The target is a YchJ-like middle NTF2-like domain-containing protein from Polyangiaceae, possibly just one domain of it.

Target sequence: MAPARDCPCCSGLQYARCCAPYHRGEREAPTAEALMRSRFSAYARKESAYVFRTLHPEHEDKKRPEAKVLREIRDATSTLKFMRLDVLDRDGPDEAGVWHVLFHARVFEKGKNRSFIELSEFAHDGVGIRYRSGKQMPAAYVTDPAGLTIAAFRAMDP

Its binding site spans helices, strands and loops, and the binder is a nanobody.

Starting nanobody sequence: QVQLQESGGGLVQPGGSLRLSCAASGFNISKSGMSWVRQAPGEGREWVSSIGGSGNSKYYADSVKGRFTIARDNVKNTLYLLMDSLKSDDTAVYYCARMMSFRIMASWGQGTQVTVSS

Structure prediction before any mutation:
Amino acid sequence: MAPARDCPCCSGLQYARCCAPYHRGEREAPTAEALMRSRFSAYARKESAYVFRTLHPEHEDKKRPEAKVLREIRDATSTLKFMRLDVLDRDGPDEAGVWHVLFHARVFEKGKNRSFIELSEFAHDGVGIRYRSGKQMPAAYVTDPAGLTIAAFRAMDP
Amino acid sequence: QVQLQESGGGLVQPGGSLRLSCAASGFNISKSGMSWVRQAPGEGREWVSSIGGSGNSKYYADSVKGRFTIARDNVKNTLYLLMDSLKSDDTAVYYCARMMSFRIMASWGQGTQVTVSS
């Protein structure tokens, strides 16, 4: 359980020295992992503009009116608790400039477990690293997430 | 603009079957994960089933596993929930939702009522 000042992204750092500069637009996240952590903390802190701003142009939501996407994010996250993030594996960039991050997110909605494993895909849009897509599996479908690799996750055909 | 329209609900006896439909417009259903959720009177929303963006992976809550089947038709841009062996505990308003990153469910439809009673 993180203290109130710890970054929700579970980096072990204080928010002010971890994700806050990204959320405030002062710096670009320097790696795909940093971007993924900053997006998790943005969901936890209801930084909806940051969630939208860090979408890759190819993402379906980036093609929609920003105001509508922001409202949907705020509405959807109003009942969620983002309890923990564990980065399990990562790779990239490949020859096409794509990074991947595999993570386990512990998320609850009014006591109901909504936790999941996601393999997220990131690419540079000319300004910075952006979230392009993700493949998800409910955490209950994975017996022991610790030690799960990208190769193993892909073999589950998520 | 994203819109989801659920249909196919109704009154059915225990043990009966229904097929729910969710017609999507304003986005390509094949490019995102989709979910069915339900809400019984006085209760919170309960996740029922999800289908991954590829369409190959299908996930079910324990309470419906073996009885419900999620499917989608990419040509018709429509999500389905085939419900068999219905029980009174399945009585609820059923919604489809588009999954955003982090399994956040957004862009809800108006829902369709399923009532299972003798």

The site includes the target's aromatic Phe40, Tyr43, Phe103 and Phe116, a stretch from Gln136 to Tyr141, and the acidic Glu60, Asp61, Glu72 and Asp157. Numbering is sequential along each chain and follows no antibody scheme. Every structure and binding outcome described here is computed rather than measured.

Q: What does Asn56Ile, in the binder's CDR2 loop, do to the starting design?

A: It is predicted to be harmless, with no clear gain. Asparagine only grazes the target's Asp157, whereas isoleucine rests against it, and the binder's Ser54 gains hydrogen bonds to the target backbone. The start remains the best design so far.

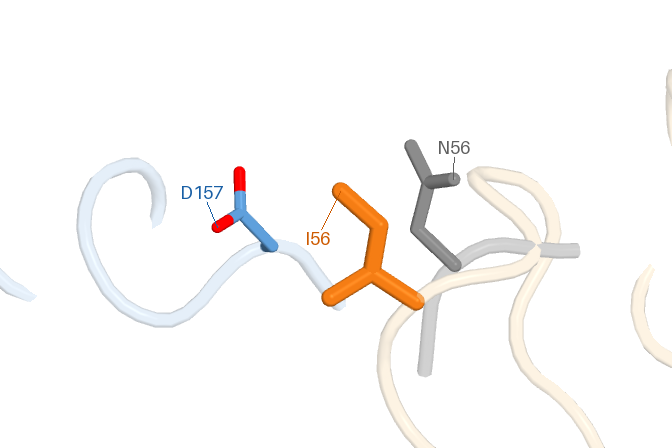
Asn56Ile beside target Asp157, with the old side chain gray, the new one orange and target residues blue. Each close-up shows one of several predicted models, with close polar atoms joined by dashes; the text counts only contacts that most of the models share.

Q: How does Ser54Arg, also in CDR2, fare?

A: Predicted binding is weaker, so the mutation is dropped. Serine brushes the target's Lys135 and Pro158, while arginine brushes only Lys135. Placing a positive charge near that lysine may be unfavorable.

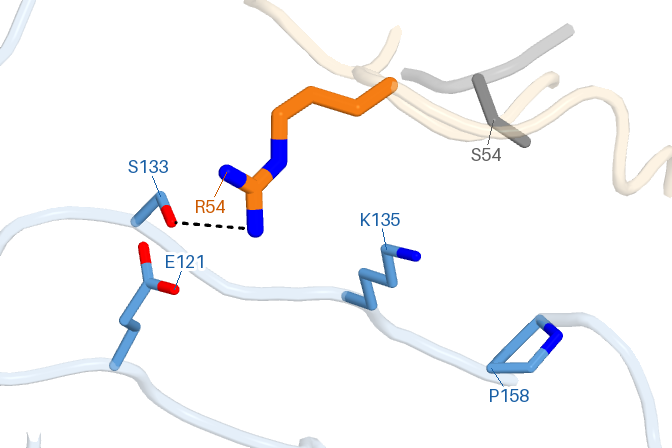
Ser54Arg with target Glu121, Ser133, Lys135 and Pro158.

Q: What about Asn56Arg in CDR2?

A: Predicted binding is about the same, and the start stays. Arginine turns a glancing contact with the target's Asp157 into packing and a salt bridge, but the binder's framework Trp47 loses contact with target Pro138. The two effects may cancel.

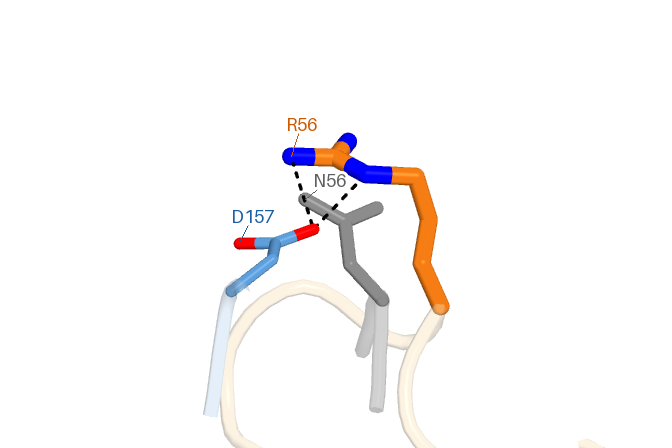
Asn56Arg beside target Asp157.

Q: What follows from Tyr59Met, further along CDR2?

A: It is predicted to be very harmful and is discarded. Tyrosine lies against the target's Met137, Pro138 and Tyr141, while methionine keeps only Pro138. Hydrogen bonds from binder Ser57 to target Asp157 and from binder Met100 to target Gln136 also disappear. A flexible chain seems a poor substitute for the broad ring.

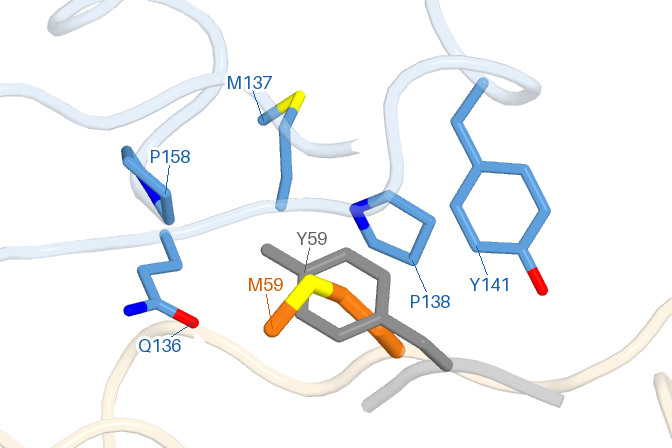
Tyr59Met with target Met137, Pro138 and Tyr141.

Q: In CDR3, what is the effect of Ile104Phe?

A: Predicted binding is much weaker, so isoleucine stays. It nestles against the target's helical Tyr43, Ala76 and Thr77. Phenylalanine loses Ala76 and reaches Leu80 and Phe82, suggesting that a compact, branched shape matters more here than reach.

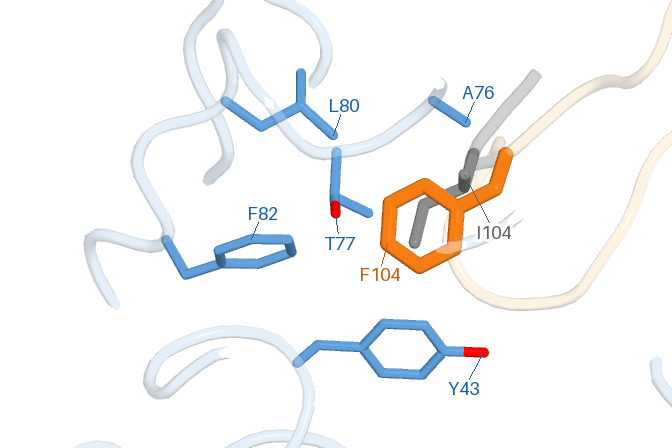
Ile104Phe among target Tyr43, Ala76, Thr77, Leu80 and Phe82.

Q: And Arg103Asn, next door in CDR3?

A: This is predicted to be helpful and gives the best design so far. Both residues contact the target's Phe116. Asparagine also lies against target Gln136, where arginine made a backbone hydrogen bond. That exchange does not clearly explain the gain.

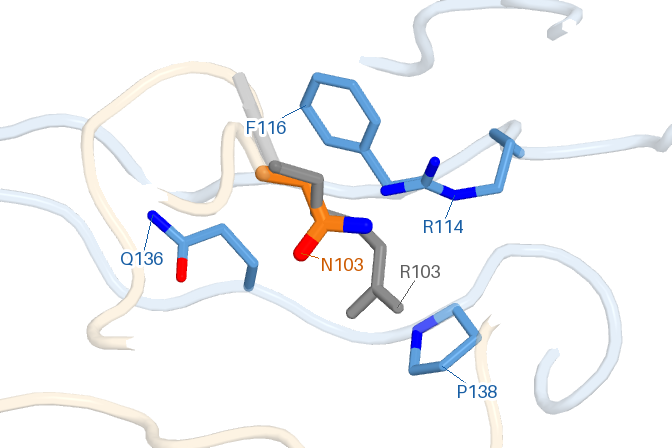
Arg103Asn with target Arg114, Phe116, Gln136 and Pro138.

Q: With Asn103 in the binder, what do Gly53Pro in CDR2 and Phe102Met in CDR3 do together?

A: Predicted binding is stronger, and both are carried forward. Proline, like glycine, only skims the target's Pro158. Methionine keeps the contacts with target Phe40, Tyr43, Phe103 and Phe116 and the backbone hydrogen bond to Glu118, while trading Arg39 for Phe82. Proline may stiffen its loop and methionine may adapt well to the aromatic pocket, but neither mutation is tested alone.

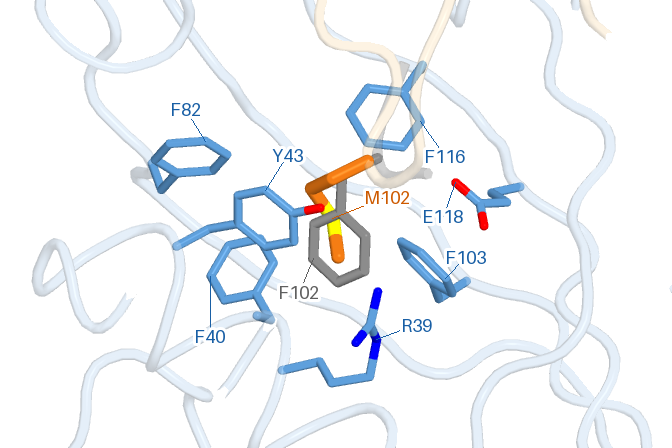
Phe102Met among target Arg39, Phe40, Tyr43, Phe82, Phe103, Phe116 and Glu118.

Q: How does this design respond to Tyr59Glu in CDR2?

A: The mutation is predicted to be harmful and is left out. Glutamate retains the target's Pro138 but loses Met137 and Tyr141. The binder's Ser57 and Tyr60 lose hydrogen bonds, although its Ser54 and Asn56 gain some. Glutamate probably cannot cover this largely nonpolar patch as the ring does.

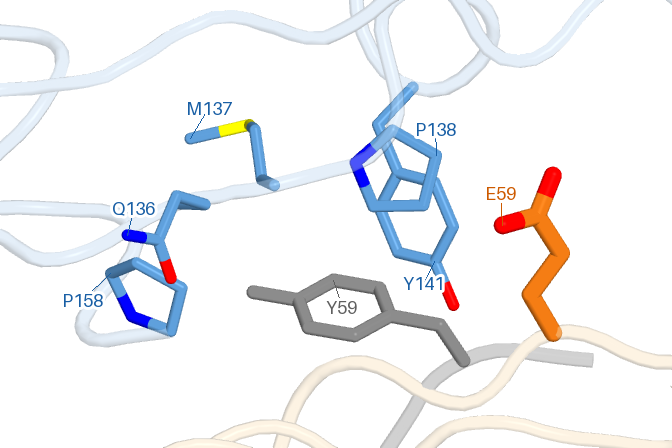
Tyr59Glu with target Met137, Pro138 and Tyr141.

Q: What happens with Tyr59Leu, a hydrophobic residue at that position?

A: Predicted binding is far weaker than for the best design so far, which keeps tyrosine. Leucine holds the target's Met137 and Pro138 but misses Tyr141. Among other losses, the binder's Met102 no longer hydrogen-bonds to target Glu118. Hydrophobicity alone appears insufficient.

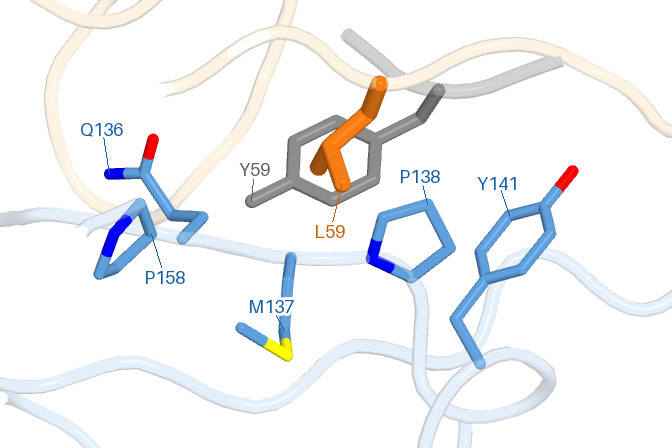
Tyr59Leu with target Met137, Pro138 and Tyr141.

Q: Does Ser107Arg, at the end of CDR3, change anything?

A: It is predicted to be harmless but is not adopted. Serine hydrogen-bonds to the target's Glu72, whereas arginine finds no lasting partner. The binder's Ala106 also leaves that glutamate, but its framework Trp108 gains packing and a hydrogen bond there, perhaps compensating.

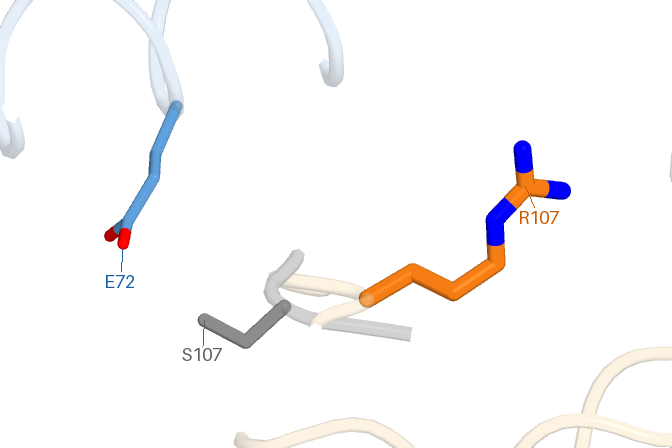
Ser107Arg with target Glu72.

Q: What comes of pairing Asn56Gly in CDR2 with Met105Pro in CDR3?

A: Predicted binding is weaker, and neither is kept. Glycine gives up the hydrogen bond that Asn56 now makes to the target's Asp157. Proline loses methionine's faint contacts with target Ala76 and Arg114, and the binder's Met102 and Ala106 lose some packing. Both mutations could alter loop shape, so either may be responsible.

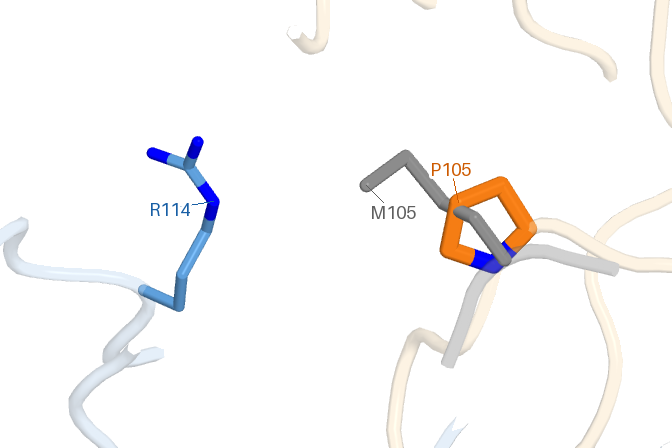
Met105Pro with target Arg114.

Q: How about Ser54Gly and Ser57Gly together in CDR2?

A: The pair is predicted to be harmless, leaving the best design so far unchanged. The binder's Ser54 has only marginal contacts to lose. Its Ser57 hydrogen-bonds to the backbone of target Met156 and Asp157 and leans on Pro158, while glycine merely grazes that loop. These bonds seem to contribute little overall.

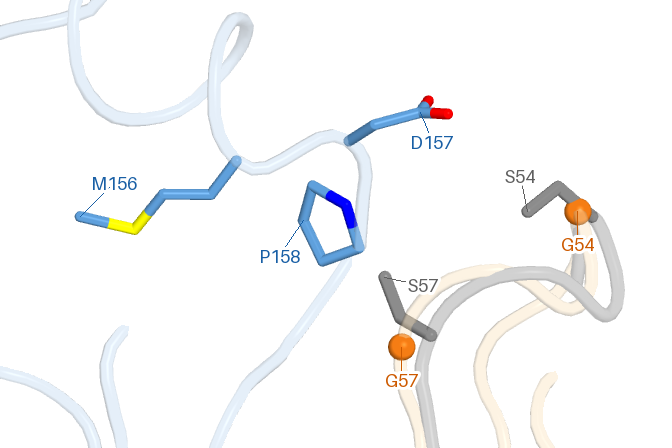
Ser54Gly and Ser57Gly with target Met156, Asp157 and Pro158.

Q: What does Tyr59Asn do in CDR2?

A: It is predicted to be very harmful, and tyrosine stays. The small amide keeps the target's Pro138 but loses Met137 and Tyr141. The binder's Ser57 and Tyr60 lose hydrogen bonds, and new ones from its Ser54 apparently cannot make up for the missing ring.

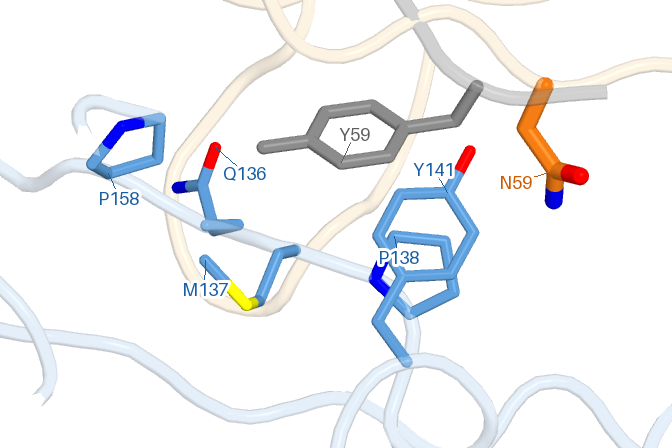
Tyr59Asn with target Met137, Pro138 and Tyr141.

Q: In CDR1, what is the effect of Ser32Phe?

A: Predicted binding is stronger, making this the best design so far. Serine has no stable contact, whereas phenylalanine settles against the target's helical Glu60, plausibly along the nonpolar part of its side chain. This seems to outweigh the contacts lost between binder Met102 and target Phe82, and between the binder's Ala106 and Ser107 and target Glu72.

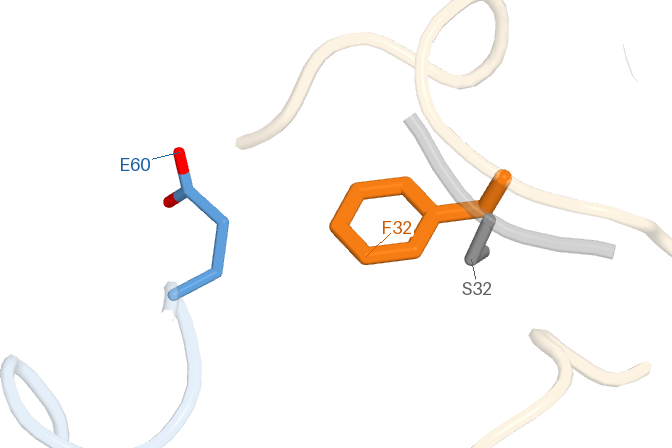
Ser32Phe beside target Glu60.

Q: What if Asn103Arg now restores the starting residue in CDR3?

A: Predicted binding is essentially unchanged, so asparagine stays. Arginine keeps the contact with target Phe116 and adds Gln136, which asparagine no longer reaches, while the binder's Ser101 loses its hydrogen bond to target Arg39. Asparagine's earlier advantage may depend on the surrounding sequence.

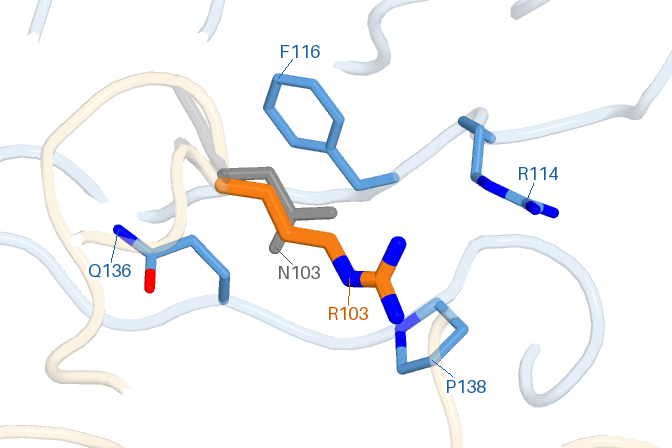
Asn103Arg with target Arg114, Phe116, Gln136 and Pro138.

The best design overall carries Ser32Phe, Gly53Pro, Phe102Met and Arg103Asn. Its predicted binding is much stronger than that of the start, and its interface is modelled with confidence.

Final nanobody sequence: QVQLQESGGGLVQPGGSLRLSCAASGFNISKFGMSWVRQAPGEGREWVSSIGPSGNSKYYADSVKGRFTIARDNVKNTLYLLMDSLKSDDTAVYYCARMMSMNIMASWGQGTQVTVSS

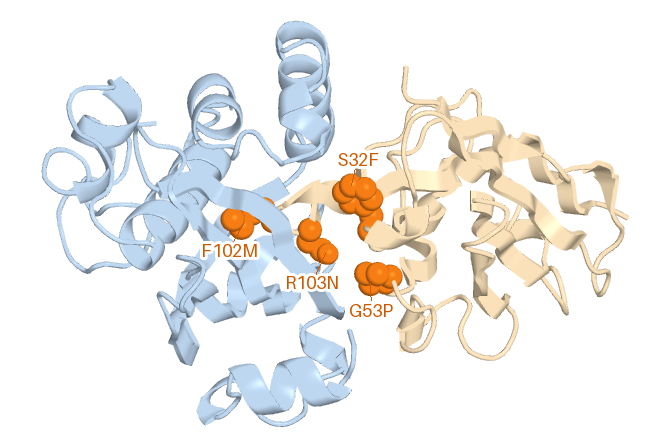
The final complex, with the target pale blue, the binder pale orange and side chains that differ from the start as orange spheres.

Against this target, the predictions favor close-fitting, largely nonpolar contacts. They call for tyrosine at binder position 59, spanning target Met137, Pro138 and Tyr141, isoleucine at 104 against target Tyr43, Ala76 and Thr77, and phenylalanine at 32 against target Glu60. Methionine at 102 in the aromatic pocket is favored together with proline at 53, while 103 accepts asparagine or arginine in the final setting. The salt bridge from binder Arg98 to target Asp61 and the hydrogen bonds from binder Met100 and Ser101 appear in both the starting and final models, though no mutation tests those positions.

Extra contacts around the target's Asp157 bring little predicted benefit. The predictions argue against replacing the binder's Tyr59 with a nonaromatic residue, enlarging 104 to phenylalanine, placing arginine at 54, or combining glycine at 56 with proline at 105.